# Antibody variants against a truncated hemoglobin

Our target is a group 1 truncated hemoglobin, a compact bacterial heme protein from Pseudomonadota. The site spans several helices and neighboring loops, mixing aromatic and aliphatic side chains with exposed backbone.

Here is the target: MTDKTLYERLGGAYAIATAADYLIDRLHTNATINNLNPKVKDFHSAQYKAGYKFMVTAWCIEATGGPKCYPGRDMFESHKHLSLTDYEFDVTAHEIRNTLYQLGVPPQEISEFMDIIERYRGKVLSRV

And here is our starting antibody Fv: VH: QVQLVQSGAEVKKPGSSVKVSCKASGGTFSNYAVSWVRQAPGQGLEYLGWIFLSFDITKYNEKFKGRVTITADKSTSTAYMELSSLRSEDTAVYYCARDDFPSYTNEIEQYWGQGTMVTVSS VL: DVVMTQSPLSLPVTLGQPASISCRSSQSQGGFFQLLFLYWFQQRPGQSPRRLIYKASERDSGVPDRFSGSGSGTDFTLKISRVEAEDVGVYYCMQNHNDQPTFGQGTKLEIK

Here is the predicted structure of the unmutated complex.
């Protein structure tokens, strides 16, 4: 069956970095997200993009069961300044799911990854 | 523009070790991986392993398990590959390659070193 | 290990004519995983390899549009629509499933 980690089933570090690269480009140009939250829009500029791609890649590698490499703050500390809402979380989660689907990730791996994302809703929205 | 410069050719005896360096110049620190690939005379390409420099993640080809060590020094932008217990069949040109991933420009950029000839002979 | 098998291994071509190189993977990895992990490289005589194609069909920066990649499942193809003298060299496919890249044997392209 699958005695491999989700990290391995997604294809390892190169695959995750490629997906993160594509995802961040989509998130930075998502008009719905940008129009709903000016603080998020301010961070969707070219000067922050590479840093976000790096951090998202590292986080995803670790969260899916790969090597421990995420150097950043936990999800509460890294998002609390943004004052995110459930709607903004949901729009972002839909973009993530759609990105994985368009990249051809199989349904089981998409579902498992989105379950991981959902577990962080409380922290991302500052609800501890 | 990034350039990868490798250390010079080496002649080694069987049973010894070789350490090849790969120094990046002309770029800024970024998130990238350095891969090591070799090519025996008249033969095709063979992967040895890689390192994500910023993440300090390494992965090795199982064929070389226990004989290859890949490291990096971020302060000098240099990656290293060490191959131990050398045999005559390890005679090859050893290449480093850099994949910019993810990049600031969102362009896919590929850089290869010039190659380092390692000759293993008694 | 995933074995990549190229055909032909030697490809003499007349200048200006098309060329086609096949690459078969010993394992199917499915949609995105197959495309994400498949690359084509060119090695001109006396030079280091150069990546031409990533994600099975995407050209690297500076690669002429006469090069195209296609395929799915286990079967992939590199095509050159009109061969030029500068295209002489050896072409390799590569897959990078689970960060374990393996190369095909290479296809030597020559002008006849």
């Amino acid at each position: 069956m699958t005695d491999k980690t989700l990290y391995e089933r997604l294809g390892g570090a190169y695959a995750i970095a490629t997906a993160a690269d594509y995802l961040i480009d989509r998130l930075h140009t998502n008009a719905t997200i940008n129009n709903l939250n000016p603080k998020v829009k301010d961070f969707h500029s070219a000067q922050y993009k590479a840093g976000y791609k790096f951090m998202v890649t590292a986080w995803c590698i670790e969260a899916t069961g790969g090597p421990k490499c995420y150097p950043g703050r936990d999800m509460f500390e890294s998002h609390k300044h943004l004052s995110l809402t459930d709607y903004e979380f949901d729009v972002t989660a839909h973009e993530i799911r759609n990105t994985l689907y368009q990249l051809g990730v199989p349904p089981q791996e998409i579902s498992e990854f989105m379950d991981i994302i959902e577990r962080y809703r409380g922290k991302v929205l500052s609800r501890v | 523009q990034v350039q990868l410069v490798q250390s010079g050719a080496e002649v080694k005896k069987p049973g010894s070790s070789v350490k090849v360096s790969c120094k990046a110049s002309g770029g800024t620190f970024s998130n990238y991986a350095v891969s090591w690939v070799r090519q025996a005379p008249g033969q095709g390409l063979e992967y040895l392993g890689w390192i994500f420099l910023s993440f300090d993640i390494t992965k090795y080809n199982e064929k070389f398990k226990g004989r290859v060590t890949i490291t990096a020094d971020k302060s000098t932008s240099t990656a290293y590959m060490e191959l131990s217990s050398l045999r005559s069949e390890d005679t090859a040109v050893y290449y480093c390659a850099r994949d910019d991933f993810p990049s600031y420009t969102n362009e896919i950029e590929q850089y290869w070193g010039q190659g380092t000839m390692v000759t293993v002979s008694s | 290990d995933v074995v990549m098998t190229q055909s032909p291994l030697s490809l003499p071509v007349t200048l200006g004519q098309p060329a086609s190189i096949s690459c078969r993977s010993s394992q199917s990895q499915g949609g995105f995983f197959q495309l994400l992990f498949l690359y084509w490289f060119q090695q001109r005589p006396g030079q280091s390899p150069r990546r031409l194609i990533y994600k099975a069909s995407e050209r690297d920066s500076g690669v002429p549009d006469r090069f195209s990649g296609s395929g799915s499942g286990t079967d992939f193809t590199l095509k050159i629509s009109r061969v030029e003298a500068e295209d002489v060299g050896v072409y390799y496919c590569m897959q990078n499933h689970n960060d374990q890249p393996t190369f095909g044997q290479g296809t030597k392209l020559e002008i006849k």

Every structure and binding effect here is computed rather than measured. Numbering runs sequentially along each chain, without an antibody scheme.

At the outset, heavy-chain CDR-H2 lies against target Phe54 and Ile61, light-chain CDR-L1 reaches target Leu103, and both chains meet target Tyr14. Each variant builds on the running best, initially this design.

## Variant 1

With heavy-chain p.Trp50Pro, p.Ser54Thr and p.Ser103Gly, the modelled complex seems about as tightly bound. Position 50 lets go of target Ala13 and Tyr14, position 54 keeps target Phe54, and position 103 remains peripheral. New contacts, including a hydrogen bond from heavy-chain Tyr104 to the target Phe54 backbone, may compensate. We keep the starting design.

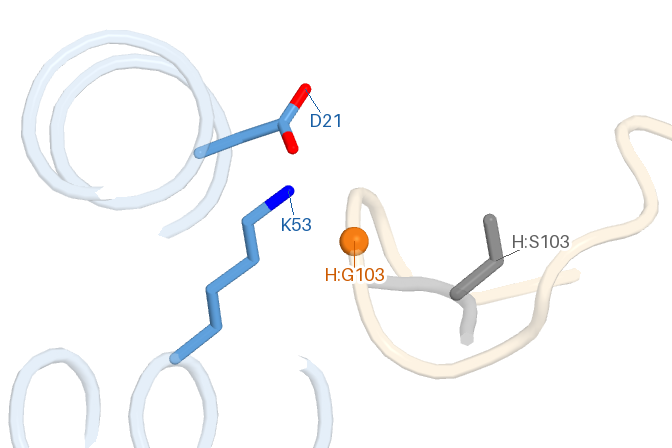
Heavy-chain p.Ser103Gly near target Asp21 and Lys53, with the old residue gray, the new orange and the target blue. Throughout, dashed lines are the polar contacts of just the one model drawn; only those that persist from model to model count as bonds in the text.

## Variant 2

The heavy-chain p.Ile57Val and p.Phe101Tyr variant is predicted to be less able to bind. Previously, Ile57 met target Ile61 and Pro67, and Phe101 met target Tyr14 and Ala17. The new complex cannot be placed reliably, so lost packing or a poorly accommodated hydroxyl is only a guess.

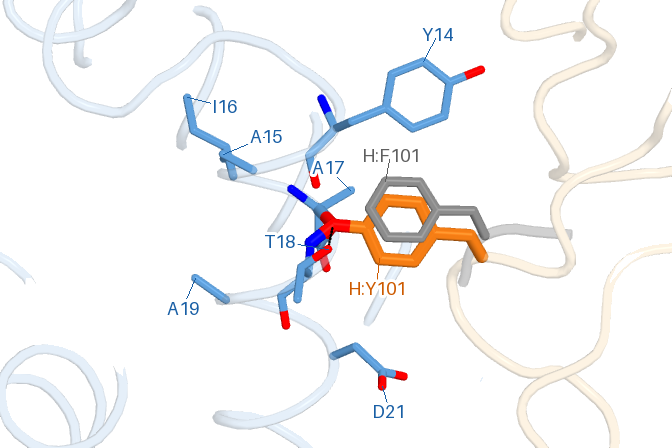
Heavy-chain p.Phe101Tyr near target Tyr14, Ala17 and Thr18.

## Variant 3

With heavy-chain p.Ser54Ile and light-chain p.Phe32Leu and p.Asn96Leu in place, predicted binding is far stronger than for the running best. Ile54 offers target Phe54 more hydrocarbon than serine did, and Leu96 rests against target Tyr14, which asparagine only grazed. Position 32 eases away from target Leu103. Better nonpolar cover of the target's rings plausibly explains the gain, though we cannot credit any single mutation. All three carry forward.

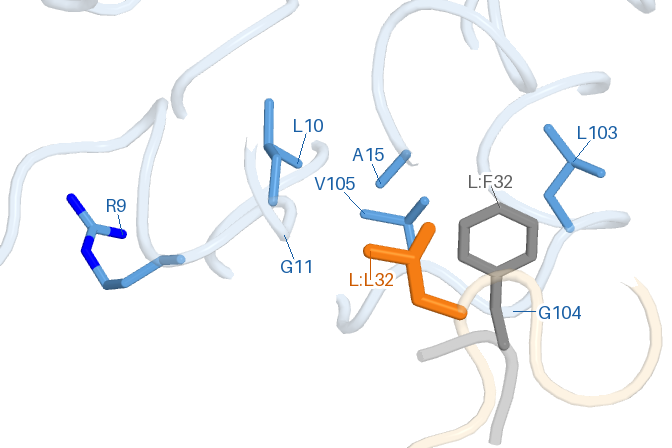
Light-chain p.Phe32Leu near target Leu10, Ala15 and Leu103.

## Variant 4

Modelled with the target, the variant carrying heavy-chain p.Phe52Val and light-chain p.Gly30Arg and p.Gly31Phe is seemingly a stronger binder. Position 52 has no persistent contact in either design. Arg30 newly skims target Gly104 and Pro106, while Phe31 lies along target Gly104, Val105 and Pro106, a loop glycine hardly reached. Light-chain Phe33 loses a backbone hydrogen bond to target Leu103. Which mutation helps is unclear, and we carry all three forward.

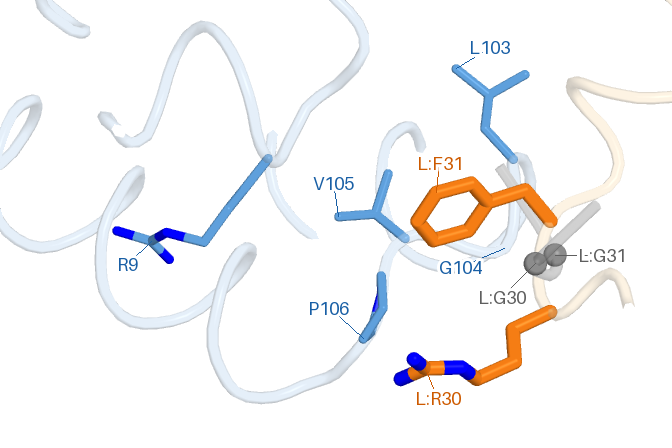
Light-chain p.Gly31Phe and p.Gly30Arg near target Gly104, Val105 and Pro106.

## Variant 5

With heavy-chain p.Ile54His and p.Pro102Tyr and light-chain p.Asp99Tyr, the modelled complex seems far more loosely bound. No dependable arrangement emerges, so consider what we remove. Ile54 touched target Phe54, and Pro102 touched target Tyr14 and Ala17. Asp99 hydrogen-bonded to the backbone of target Ala13 and Tyr14. Backbone amides at the start of a helix generally welcome a small carboxylate, which tyrosine probably cannot imitate.

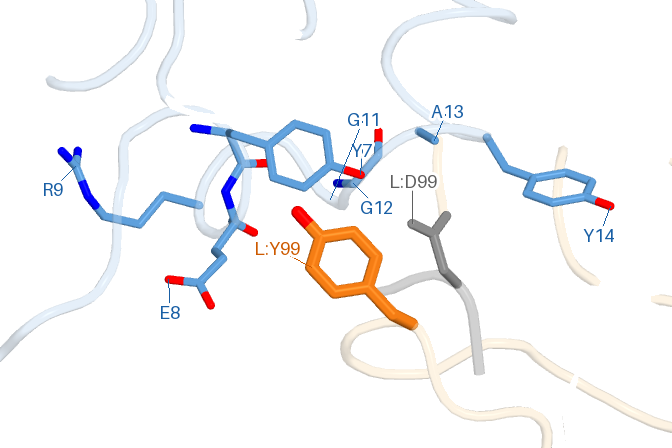
Light-chain p.Asp99Tyr, overlaid on the earlier pose, near target Gly12, Ala13 and Tyr14.

## Variant 6

Heavy-chain p.Tyr104Trp with light-chain p.Phe37Trp and p.Asp99Val is expected to leave the antibody much less able to bind. Tyr104 lay against target Lys53 and Phe54, and Phe37 against target Tyr14, Ala15 and Thr18. The new geometry is uncertain, but tryptophans might crowd those surfaces, and valine's side chain cannot make aspartate's hydrogen bonds.

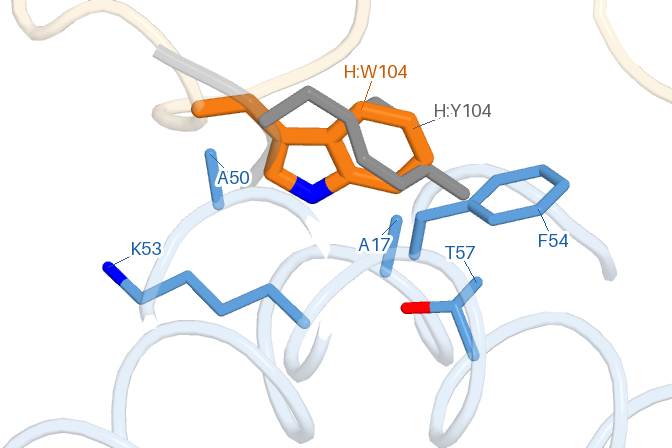
Heavy-chain p.Tyr104Trp near target Ala50, Lys53 and Phe54.

## Variant 7

With heavy-chain p.Trp50Met and p.Ser103Gln and light-chain p.Asp99Thr in place, computed binding is far weaker than for the running best. Trp50 had contacted target Tyr14, and Ser103 target Asp21; their replacements cannot be located with confidence. Threonine can form hydrogen bonds, but may lack the charge and reach that suit the backbone at target Ala13 and Tyr14.

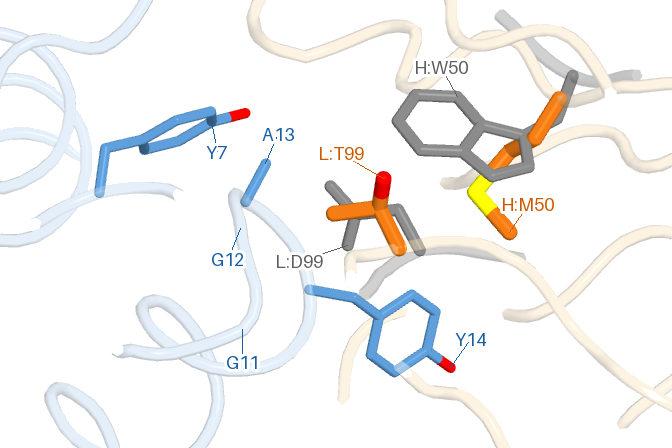
Light-chain p.Asp99Thr and heavy-chain p.Trp50Met near target Gly12, Ala13 and Tyr14.

## Variant 8

The modelled variant with heavy-chain p.Phe55Thr and light-chain p.Asp99Val looks like a much weaker binder. Phe55 spanned target Phe54, Thr57, Ala58, Ile61 and Cys69, a largely nonpolar patch probably too broad for threonine. Valine also removes the carboxylate that held the target backbone. Without a trustworthy structure, either loss remains a candidate explanation.

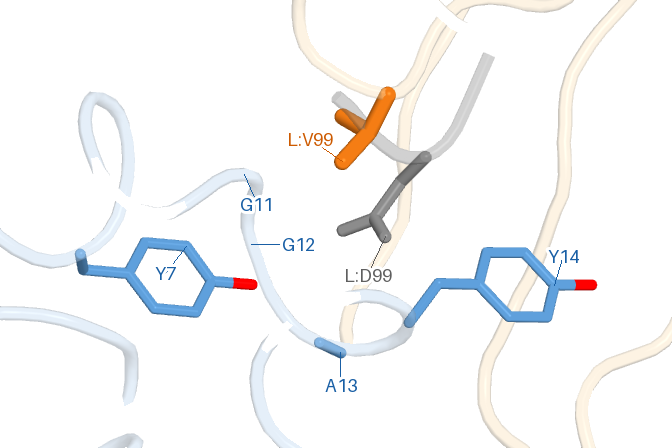
Light-chain p.Asp99Val near target Gly12, Ala13 and Tyr14.

## Variant 9

With heavy-chain p.Ser103Asp and light-chain p.Phe37Glu and p.Asp99Tyr, the predicted complex seems far looser. Its arrangement is unresolved, so we reason from the old contacts. Asp103 might repel target Asp21, Glu37 puts charge where a ring met target Tyr14 and Ala15, and the backbone-binding aspartate is gone again.

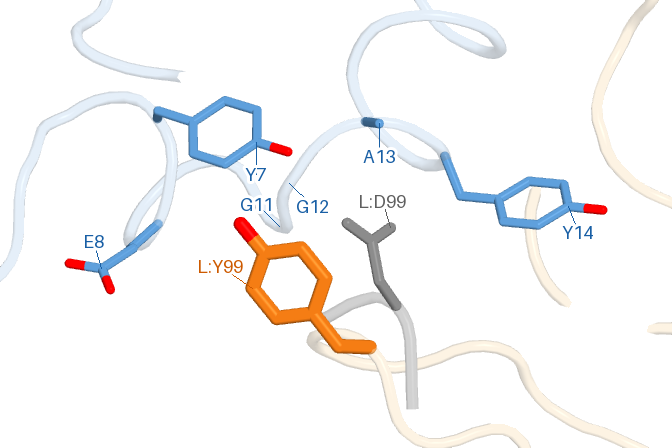
Light-chain p.Asp99Tyr near target Tyr7, Ala13 and Tyr14.

## Variant 10

The heavy-chain p.Ala33Trp and p.Ser103Gln variant is predicted to bind less well. Trp33 presses on target Ala13 and Tyr14, where alanine made little contact, and Gln103 adds target Lys53 while keeping Asp21. However, heavy-chain Trp50 loses target Tyr14, and heavy-chain Phe101 loses target Ala13. Added bulk may simply displace useful neighbors.

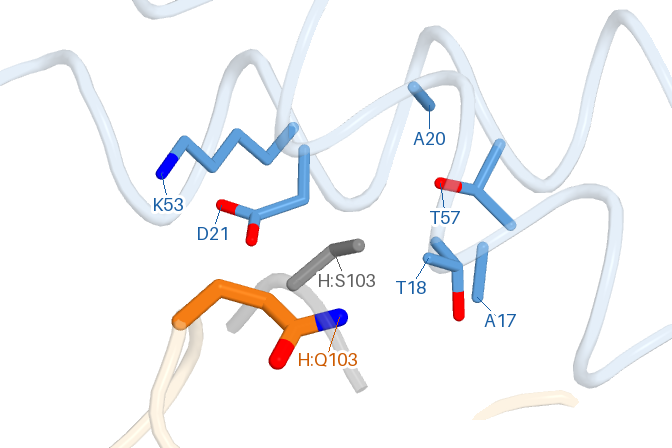
Heavy-chain p.Ser103Gln near target Asp21 and Lys53.

## Variant 11

With heavy-chain p.Ile54Gln and p.Ile57Val and light-chain p.Arg30Gln in place, predicted binding is weaker than for the running best. Position 54 loses its hold on target Phe54, position 57 trades target Ile61 for Cys69, and position 30 gives up its faint loop contacts. Light-chain Leu32 also loses a backbone hydrogen bond to target Leu103. Thinner nonpolar packing may contribute.

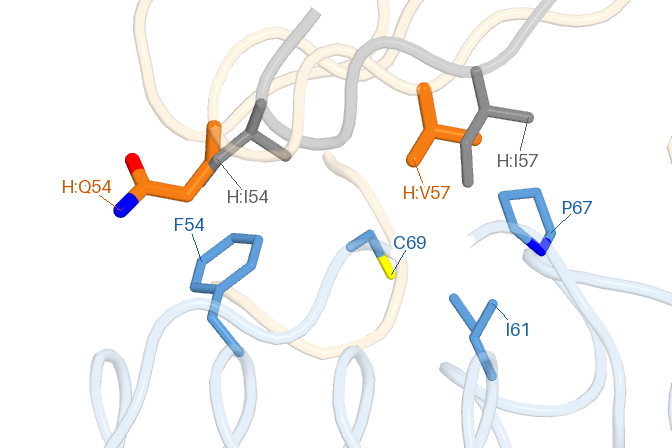
Heavy-chain p.Ile57Val and p.Ile54Gln near target Phe54, Ile61, Pro67 and Cys69.

## Variant 12

Modelled in complex, the variant with heavy-chain p.Pro102Asp and light-chain p.Phe31Trp is seemingly a weaker binder. Asp102 abandons proline's contacts with target Tyr14 and Ala17, while Trp31 exchanges target Gly104 for Leu10. Heavy-chain Asn106 gains hydrogen bonds to target Asp25 and Lys53, but these may not repay the loss of proline's rigid, nonpolar ring.

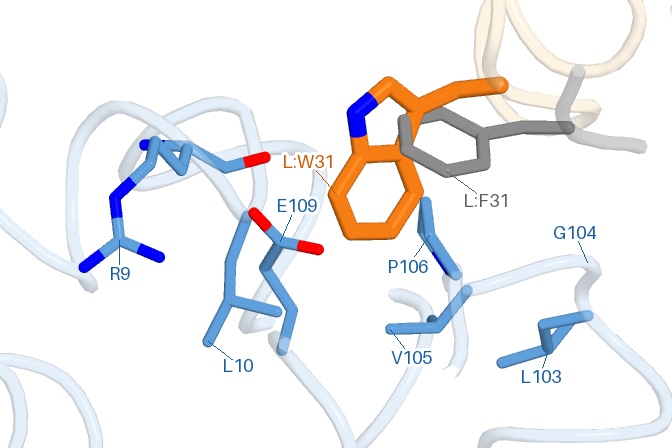
Light-chain p.Phe31Trp near target Leu10, Val105 and Pro106.

## Variant 13

With heavy-chain p.Tyr104Val and light-chain p.Asp99Arg, the computed complex seems much more loosely bound. Val104 only brushes target Phe54, whereas tyrosine leaned on both it and target Lys53. Arg99 loses the backbone hydrogen bonds to target Ala13 and Tyr14 and merely grazes target Glu8. A long, positive side chain probably suits that helix end poorly, although both mutations cost contacts.

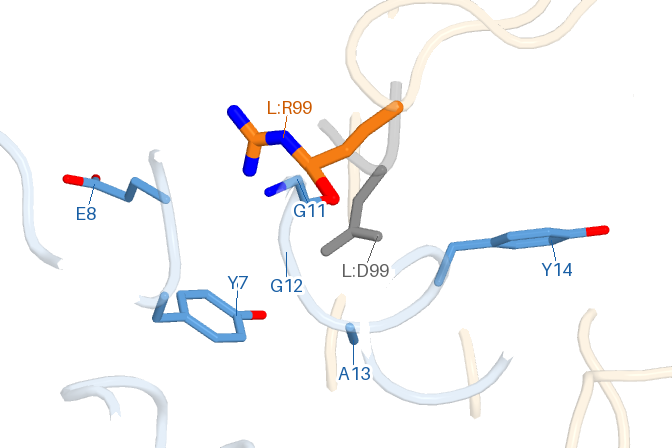
Light-chain p.Asp99Arg near target Glu8, Ala13 and Tyr14.

## Variant 14

Heavy-chain p.Ile54Phe and p.Phe101Tyr with light-chain p.Asp99Pro are expected to leave the antibody far less able to bind. The heavy-chain mutations enlarge side chains that already fitted against target Phe54 and Tyr14, respectively, and proline has no side-chain acceptor for the target backbone. These are possible causes only, since the variant has no reliable placement.

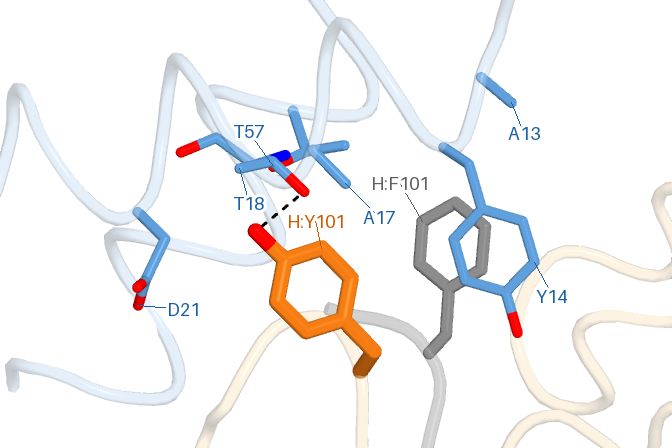
Heavy-chain p.Phe101Tyr near target Ala13, Tyr14 and Ala17.

## Variant 15

With heavy-chain p.Leu53Pro and light-chain p.Phe31Gly in place, predicted binding is stronger than for the running best, still variant 4. Position 53 has no lasting contact before or after, and Gly31 only skims the target loop that phenylalanine covered. Heavy-chain Pro102 gains target Thr18, while heavy-chain Phe55 loses target Ile61. These contacts don't explain the gain; altered loop shape might. Both mutations carry forward.

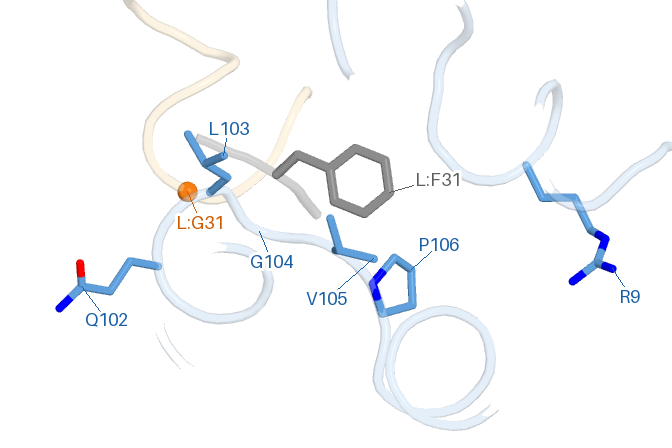
Light-chain p.Phe31Gly near target Leu103, Gly104, Val105 and Pro106.

## Variant 16

The modelled heavy-chain p.Asp100Ser and p.Phe101Asn variant appears to be a weaker binder. Position 100 loses a glancing contact with target Tyr14. Asn101 keeps that tyrosine but misses target Ala13 and Ala17, suggesting that phenylalanine's nonpolar ring better covers those methyl groups.

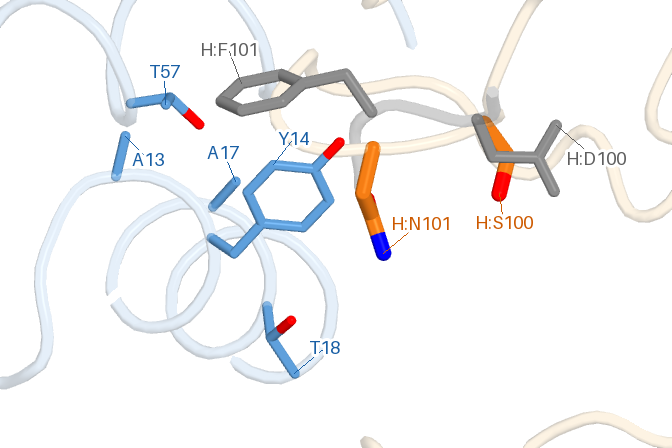
Heavy-chain p.Phe101Asn and p.Asp100Ser near target Ala13, Tyr14 and Ala17.

## Variant 17

With heavy-chain p.Trp50Gln and light-chain p.Leu36Met, the predicted complex seems more loosely bound. Gln50 scarcely reaches target Tyr14, where tryptophan rested, and position 36 shifts from target Tyr22 to Thr18. Either could matter, but remember that variant 1 tolerated losing Trp50 alongside different mutations.

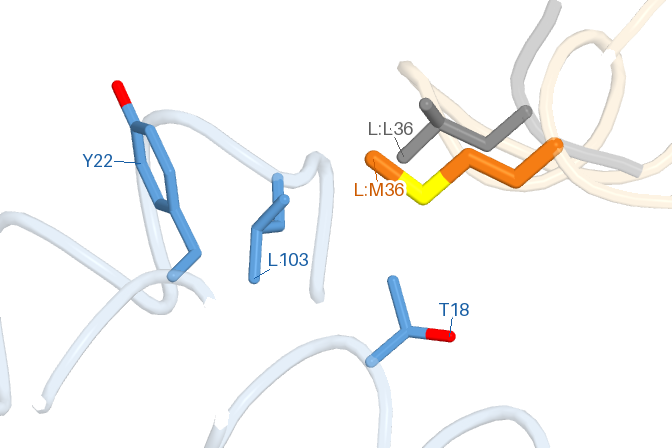
Light-chain p.Leu36Met near target Thr18, Tyr22 and Leu103.

## What the predictions favor

The overall best is variant 15, predicted to bind far better than the start, with moderate confidence in its interface. It carries heavy-chain p.Phe52Val, p.Leu53Pro and p.Ser54Ile and light-chain p.Gly30Arg, p.Phe32Leu and p.Asn96Leu; light-chain position 31 is glycine again.

Here is its sequence: VH: QVQLVQSGAEVKKPGSSVKVSCKASGGTFSNYAVSWVRQAPGQGLEYLGWIVPIFDITKYNEKFKGRVTITADKSTSTAYMELSSLRSEDTAVYYCARDDFPSYTNEIEQYWGQGTMVTVSS VL: DVVMTQSPLSLPVTLGQPASISCRSSQSQRGLFQLLFLYWFQQRPGQSPRRLIYKASERDSGVPDRFSGSGSGTDFTLKISRVEAEDVGVYYCMQLHNDQPTFGQGTKLEIK

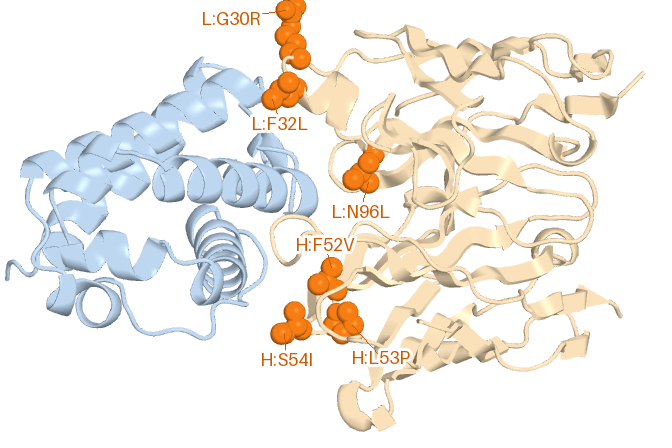
The whole final complex, with the target pale blue, the binder pale orange and side chains differing from the start as orange spheres.

So what does this target want? Because mutations always came in groups, our answers are inferences. The clearest predicted preference is for light-chain Asp99, a small carboxylate facing the backbone of target Ala13 and Tyr14. Every variant replacing it fares far worse.

The predictions also favor nonpolar cover around target Tyr14, from heavy-chain Phe101 and Pro102 and light-chain Phe37 and Leu96, with mixed evidence for heavy-chain Trp50. They favor hydrophobic heavy-chain Ile54, Phe55 and Ile57, plus aromatic Tyr104, across the target's Phe54 and Ile61 patch. Light-chain Leu32 and Phe33 cover target Leu103, with no apparent need for a ring at light-chain position 31.

Finally, the predictions argue against removing that aspartate, exchanging these nonpolar contacts for polar or charged side chains, or adding large rings where target Tyr14 is already enclosed.